A nanobody against the transcriptional regulator RcdA

The target was RcdA, a helix-turn-helix transcriptional regulator from Burkholderiaceae. Its site was a largely helical surface where hydrophobic side chains lay among acidic and basic ones.

Target sequence: MTRVRAALRRQDFVDAAVEVIAAHGVAGATTRRIAEAAGCPLASLHYVFHTKDDLFDAVYESLFDLLAMNAPADSEFRSFGELAGWQLRKMVEWLVQHPSYARAQSELIQWAERHRPDFALKTYVQTLERTIAYLGKCAPQVNHGAIESVARMSIILIDGLLNSWQGDTNIHQLRANLDHASSALEAFATSLSSSTVQT

Starting nanobody: QVQLQESGGGLVQPGGSLRLSCAASGFPSGVFAMYWVRQAPEKGLEWVSTIFINGDETYYKDSVKGRFTVSRDNAKNTLYLQMNSLKPEDAAQYYCATSEYTYDGSKYYRGQGTQVTVSS

The two are predicted to dock like this:
């Protein structure tokens, strides 16, 4: 028996928690189940995460790696509208390829809204501010208010698309809806950048 | 209400450094992040960096990443922007800003700014 299993990395516990939340909801995501899913003793989990809230914070943080991992080269965008539409598409496409993450995100958000409103506000604002930073990274001459409005609309559209998809599980309809939402967000962003850009 | 006051701007040569400060009146519970934004003459406001006030998470515009470092001192309610390897394109009025999130929506606060000039 090797000691390699006792030295599980922080990310392995996050991935296990995502699976457990997706399967059992937040209420069913006990630290015992998460340790079992990771193939580790419970004590190993508690060594890495001092509280269950610390683990849930880490789960939520891992859902934002998409923006950093999938960011295109700056030369691929011709306009703020194209950036906005592309960002929405990349976020949803990643969640489609990682359905346990999409489910866990939905379960955690709904649970937090009912039981931890300070955590729900924190996570919404963190999502908003990261989206603003990403859009600002690639759209240097667009007004901050316009960037914020597009970021808020992007979050609304992602949440709506996922909620609709989880309701009927129709991937073809989700992709059709994503095409429409991406086009709508691009048009919105274009209208704001045209009316608010100054030289 | 959040009051913001920037300082530390000035004239530097290309390749030089400046450290901007932003004194905040405090961080109400609805404030989670602070930004640095800038405005060059006859241009719109441009986001530069973000820092979360309850964590060490930071974000930078690509054109300043690796040259600029945002930091905070919560005991002094102060943000800093360390700007190294300054270029003529960095010349602008620099503002610190934040949004406060409440039941009634969000309120955006921005200071009066401090001027950064880059010339030989």
């Amino acid at each position: 028996m090797t000691r390699v299993r006792a030295a599980l990395r922080r990310q392995d516990f996050v991935d296990a928690a995502v699976e457990v939340i997706a399967a059992h909801g937040v209420a069913g995501a006990t630290t015992r189940r998460i340790a079992e899913a990771a193939g580790c003793p419970l004590a190993s989990l508690h060594y890495v995460f001092h509280t269950k809230d610390d683990l849930f914070d880490a789960v939520y943080e891992s859902l934002f790696d998409l923006l950093a991992m999938n960011a295109p080269a700056d030369s691929e965008f011709r306009s703020f509208g194209e950036l906005a539409g592309w960002q929405l598409r990349k976020m949803v496409e990643w969640l489609v390829q990682h359905p346990s993450y999409a489910r866990a995100q939905s379960e955690l958000i709904q649970w937090a809204e009912r039981h931890r409103p300070d955590f729900a506000l924190k996570t919404y604002v963190q999502t908003l501010e990261r989206t603003i930073a990403y859009l600002g990274k690639c759209a240097p001459q667009v007004n901050h208010g316009a960037i914020e409005s597009v970021a808020r609309m992007s979050i609304i559209l992602i949440d709506g698309l996922l909620n609709s998809w989880q309701g009927d599980t129709n991937i073809h309809q989700l992709r059709a809806n994503l095409d429409h939402a991406s086009s709508a967000l691009e048009a919105f962003a274009t209208s704001l950048s045209s009316s608010t850009v100054q030289t | 209400q959040v009051q913001l006051q920037e300082s530390g701007g000035g004239l530097v040569q290309p390749g030089g450094s400046l450290r901007l400060s932003c004194a905040a009146s405090g961080f109400p519970s609805g404030v989670f992040a602070m930004y640095w934004v800038r405005q060059a003459p006859e241009k719109g406001l441009e986001w530069v960096s973000t820092i979360f006030i309850n964590g060490d998470e930071t974000y930078y515009k690509d054109s300043v990443k690796g040259r600029f470092t945002v930091s905070r001192d919560n005991a002094k309610n102060t943000l800093y922007l360390q700007m190294n390897s300054l270029k003529p394109e960095d010349a602008a009025q620099y503002y610190c800003a934040t949004s406060e999130y409440t039941y009634d929506g969000s309120k955006y606060y921005r200071g009066q700014g401090t001027q950064v000039t880059v010339s030989s």

All structures and binding outcomes here were in silico predictions rather than measurements. Numbering ran sequentially along each chain, without an antibody scheme.

At the start, the nanobody's CDR1, CDR2 and CDR3 loops converged around target Glu129, while its framework lay against the stretch from target Ala133 to Pro140. Each trial was made on, and compared with, the best design so far, called the template.

The first trial paired E57H in CDR2 with Y108F in CDR3, and the predicted consequence was greatly weakened binding. Binder Glu57 had formed a salt bridge with target Arg130, though it also lay near target Glu61, and binder Tyr108 had rested against target His144. The edits removed a negative charge and a hydroxyl together, so their effects could not be separated. The variant had no reliable pose from which to read new contacts.

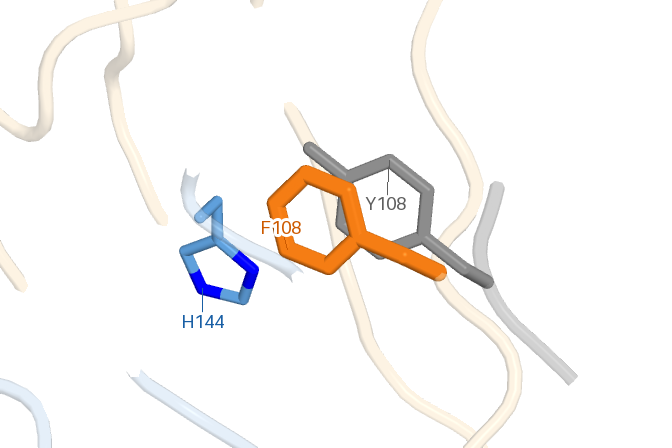
Y108F beside target His144, overlaid on the template's pose, with the old side chain gray, the new one orange and the target blue. The close-ups each come from a single predicted structure, whose polar contacts are dashed; the text counts only contacts that most of the models share.

The second trial combined F32Y in CDR1 with S106A in CDR3, which our model estimated to diminish binding sharply. Binder Phe32 had lain against target Lys122 and Val125, while binder Ser106 had only grazed target Glu148 and Arg152. One position gained a hydroxyl and the other lost one, but without a dependable complex neither could be singled out.

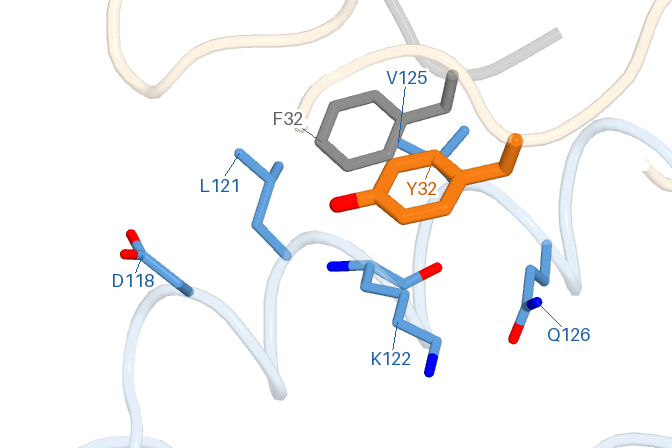
F32Y with target Asp118, Leu121, Lys122, Val125 and Gln126.

The thing to know about S106G, the third trial, was that it severely weakened the predicted interaction. The serine's faint contact with target Glu148 and Arg152 hardly explained so large a loss, and the variant could not be placed with confidence. Its hydroxyl may have mattered to those charged neighbours, or glycine may have loosened CDR3.

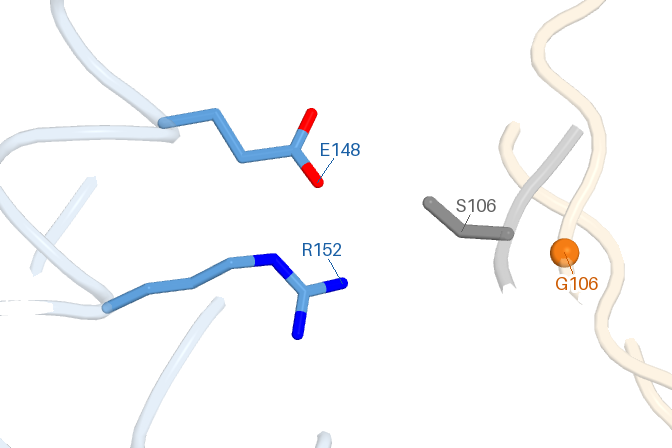
S106G overlaid on the template's pose, near target Glu148 and Arg152.

In the fourth trial, the consequence of F52L with S106N was much weaker computed binding. Phe52 in CDR2 had covered target Gln126 and Glu129. Leucine kept the hydrophobic character but gave up the flat ring, while asparagine put a bulkier polar group at binder position 106. Either might have spoiled the fit, and the new contacts remained uncertain.

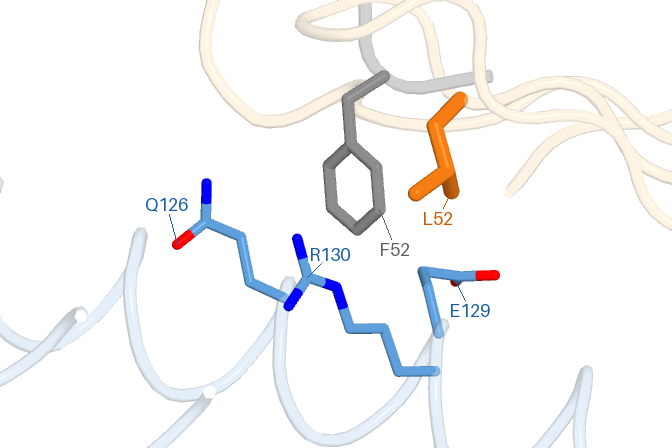
F52L with target Gln126, Glu129 and Arg130.

For the fifth trial, our model estimated that E57D greatly diminished binding. Aspartate retained the charge with which binder Glu57 had paired with target Arg130, but was shorter by a methylene group. No trustworthy pose emerged. A reasonable inference was that the acid needed enough reach to meet the arginine while keeping clear of target Glu61.

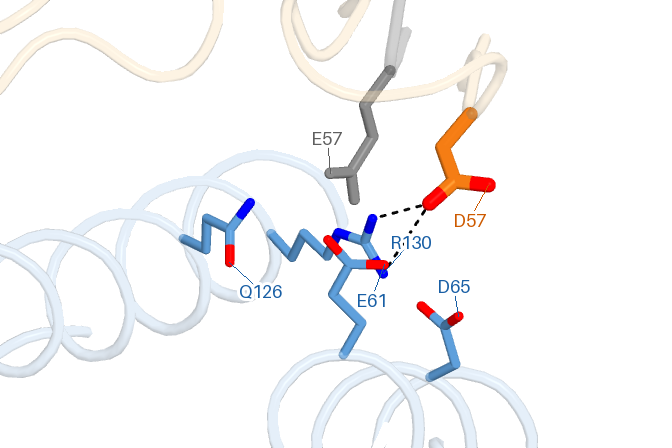
E57D with target Glu61, Asp65, Gln126 and Arg130.

The main point about Y35G, the sixth trial, was that it left the modelled interaction far weaker. Tyr35 in CDR1 had hydrogen-bonded to target Glu129 and leaned on both that residue and target His144. Glycine offered neither ring nor hydroxyl, and the variant found no convincing position. The loss of a large side chain combining packing with a directed polar bond was the likely cause.

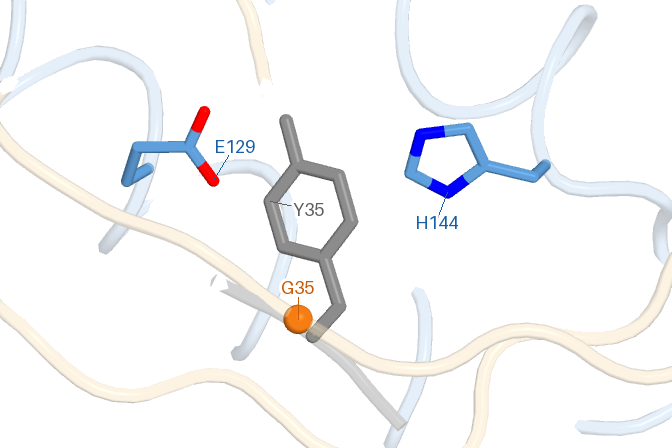
Y35G with target Glu129 and His144.

The seventh trial joined T50S to Y108L, with a steep fall in predicted binding as the consequence. Thr50 in CDR2 had just brushed target Ala133, and binder Tyr108 had met target His144. Leucine could not offer the histidine an aromatic partner, but threonine's methyl group went at the same time, and no firm pose distinguished the two losses.

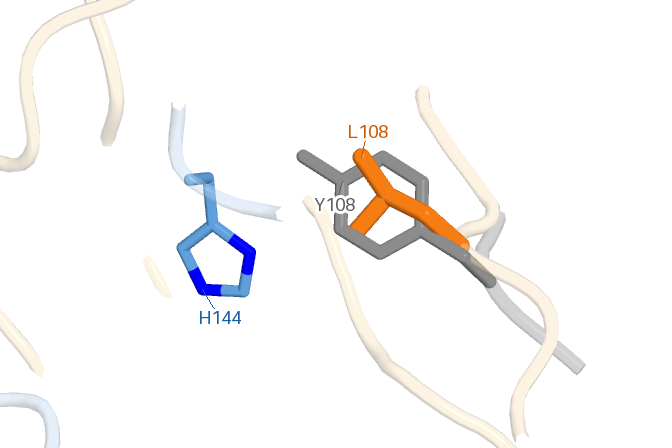
Y108L overlaid on the template's pose, beside target His144.

Our model estimated that F32P with T50I, the eighth trial, cut binding heavily. Proline replaced the ring that had met target Lys122 and Val125 and would have constrained the CDR1 backbone. Isoleucine added hydrophobic bulk where threonine had approached target Ala133. With the complex unresolved, loop distortion and crowding were both only possibilities.

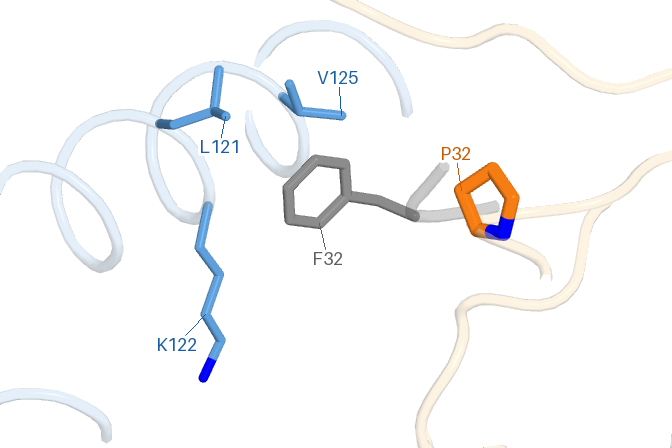
F32P overlaid on the template's pose, with target Leu121, Lys122 and Val125.

What mattered about F52H with Y101L, the ninth trial, was that the pair greatly weakened the computed interaction. Tyr101 in CDR3 had suited a mixed surface, laying its ring on target Val125 and Leu128 and hydrogen-bonding to target Glu129. Leucine's side chain could not supply that bond, and histidine made binder position 52 smaller and more polar. Neither change was isolated, and the variant's placement was doubtful.

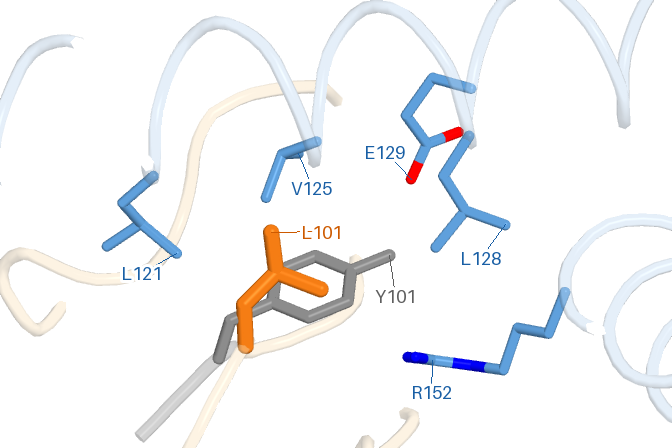
Y101L overlaid on the template's pose, with target Leu121, Val125, Leu128, Glu129 and Arg152.

The consequence of Y35N with F52Q, in the tenth trial, was far poorer predicted binding. Both edits exchanged an aromatic neighbour of target Glu129 for an amide, and no credible pose resulted. Amides can form hydrogen bonds, so the result suggested that polarity could not replace ring shape or reach at one or both positions.

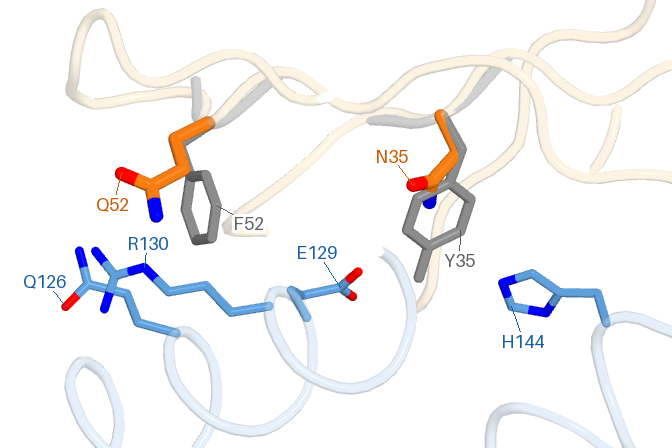
Y35N and F52Q overlaid on the template's pose, with target Gln126, Glu129, Arg130 and His144.

In the eleventh trial, our model estimated that E57H with Y101T drastically reduced binding. Histidine lacked the charge that had paired with target Arg130, and threonine was probably too short to span target Val125, Leu128 and Glu129 as tyrosine had. The new contacts could not be established, and the starting design remained the template.

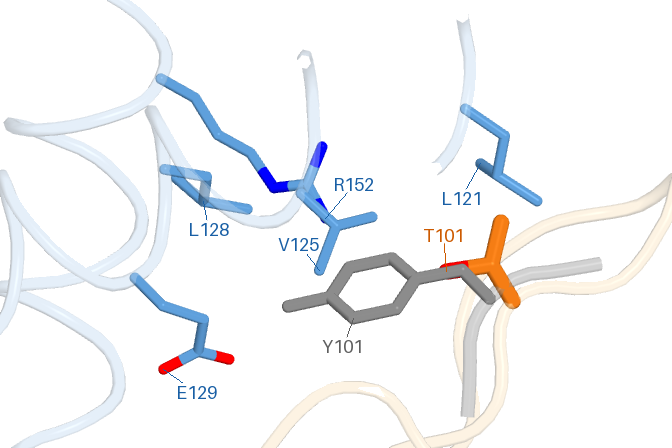
Y101T overlaid on the template's pose, with target Leu121, Val125, Leu128, Glu129 and Arg152.

The thing to know about G30L with Y59E, the twelfth trial, was that it strengthened the predicted interaction. Gly30 in CDR1 had made no lasting contact, whereas leucine settled on the hydrophobic pair of target Leu121 and Val125. Tyr59 in CDR2 had hydrogen-bonded to target Arg130 and lain against it and Ala133. Glutamate traded those contacts for a salt bridge with target Lys137.

The interface also adjusted elsewhere. Binder Trp47 gained packing and a backbone-to-backbone hydrogen bond with target Pro140, and binder Phe32 reached target Gln126. Packing was lost between binder Tyr35 and target Glu129, and between binder Asp62 and target Lys137. Hydrophobic burial and charge pairing were both plausible sources of the gain, though neither was tested alone. Both edits entered the template.

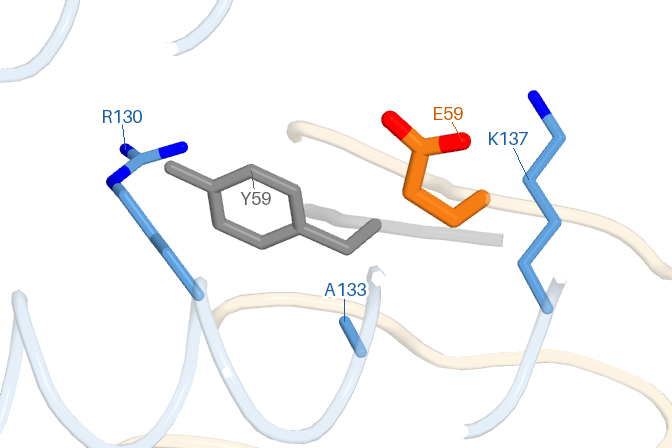
Y59E with target Arg130, Ala133 and Lys137.

The consequence of P28T, the thirteenth trial, was stronger computed binding. Neither proline nor threonine kept up any contact with the target from this CDR1 position, so contacts did not explain the result. Releasing proline's backbone constraint may have let the loop sit more favorably. Thr28 was carried forward.

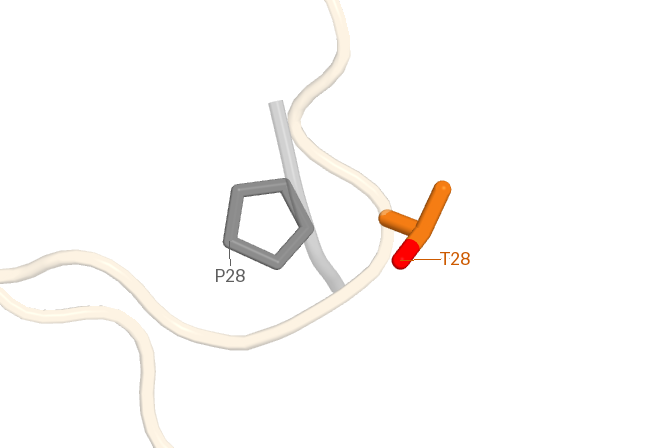
P28T, with no target residue near enough to be drawn.

Our model estimated that F32L, the fourteenth trial, diminished binding greatly. In the template, binder Phe32 now lay across target Val125, Gln126 and Glu129, and the leucine variant had no reliable pose. A branched side chain may have fitted poorly where a flat ring had rested against the helix. Hydrophobic character alone appeared insufficient.

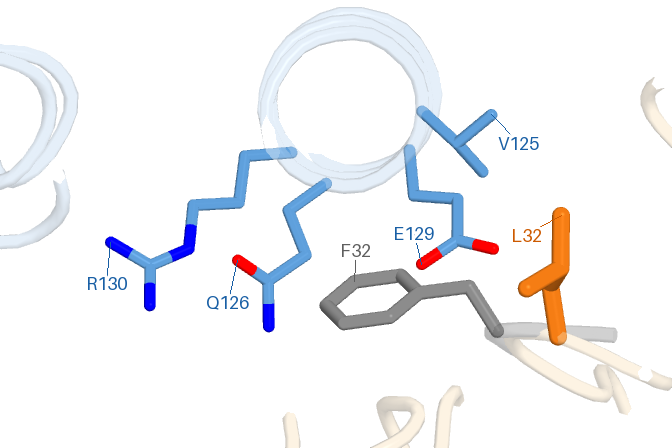
F32L with target Val125, Gln126, Glu129 and Arg130.

The point to note about F32L with A33G, the fifteenth trial, was that it left the predicted interaction much weaker. Binder Ala33 had set its methyl group against target Glu129, and glycine removed that group. The complex was again uncertain. Since F32L alone had already caused a large loss, the trial said little about position 33, except that glycine there brought no rescue.

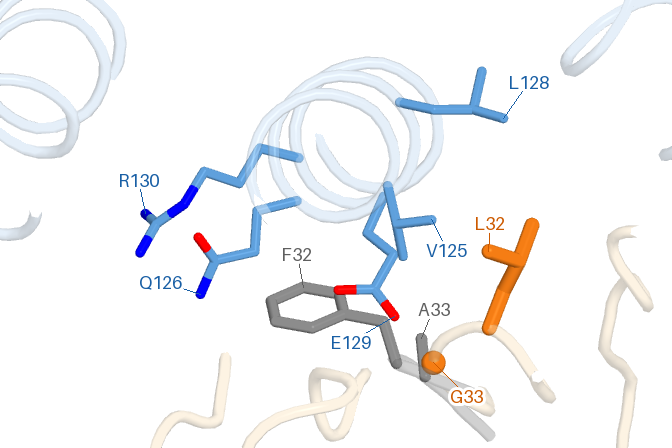
F32L and A33G with target Val125, Gln126, Leu128, Glu129 and Arg130.

The sixteenth trial combined S29G with F32S, and the consequence was strengthened binding in the model. Binder position 29 had no persistent target contact before or after. Binder Ser32 only skimmed target Val125, Gln126 and Glu129, where phenylalanine had packed, so these contacts did not account for the gain. A small residue at 32 may have avoided the awkward fit suspected for leucine, or glycine at 29 may have let CDR1 rearrange. Neither edit could take the credit alone, and both were kept.

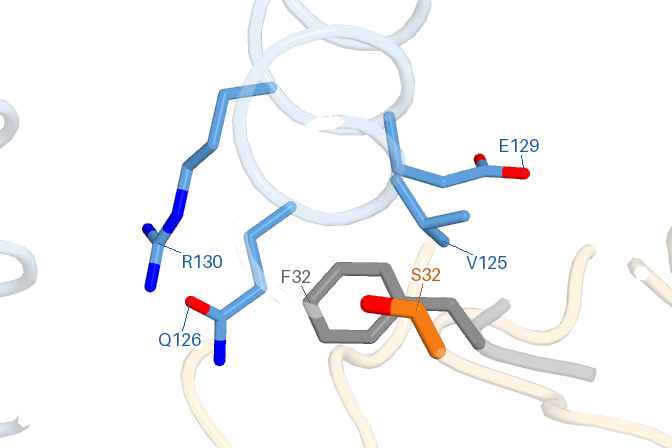
F32S with target Val125, Gln126, Glu129 and Arg130.

That variant was the best overall, carrying P28T, S29G, G30L, F32S and Y59E. Its predicted binding was far better than that of the start, although confidence in the modelled interface was only moderate.

Final nanobody: QVQLQESGGGLVQPGGSLRLSCAASGFTGLVSAMYWVRQAPEKGLEWVSTIFINGDETEYKDSVKGRFTVSRDNAKNTLYLQMNSLKPEDAAQYYCATSEYTYDGSKYYRGQGTQVTVSS

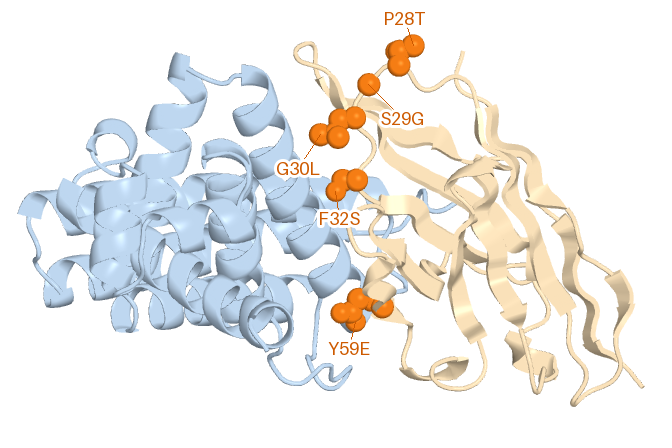
The whole final complex, with the target pale blue, the binder pale orange and the side chains that differ from the start as orange spheres.

The predictions favored a binder that surrounded target Glu129 with aromatic side chains. Binder Tyr35 and Tyr101 hydrogen-bonded to it, while Phe52 and the small Ala33 packed against it. On one side, binder Leu30 covered target Leu121, Lys122 and Val125, and binder Tyr103 bonded to the backbone of target Pro117 and Asp118. On the other, framework Glu46 and Trp47 met target Pro140, and binder Tyr108 met target His144. The charged surface was served by binder glutamates at 57 and 59, paired with target Arg130 and Lys137 respectively, and by binder Ser106, which in the final complex hydrogen-bonded to target Glu148 and Arg152.

The clearest things to avoid in the binder, each tested alone, were glycine at 35 or 106, the shorter acid at 57 and leucine at 32. Replacements at 50, 52, 101 and 108 also fared badly, but only in pairs, so those warnings were less certain. In CDR1, the predictions favored threonine over proline at 28 and, with hydrophobic leucine in place at 30, the combination of glycine at 29 and a small serine at 32.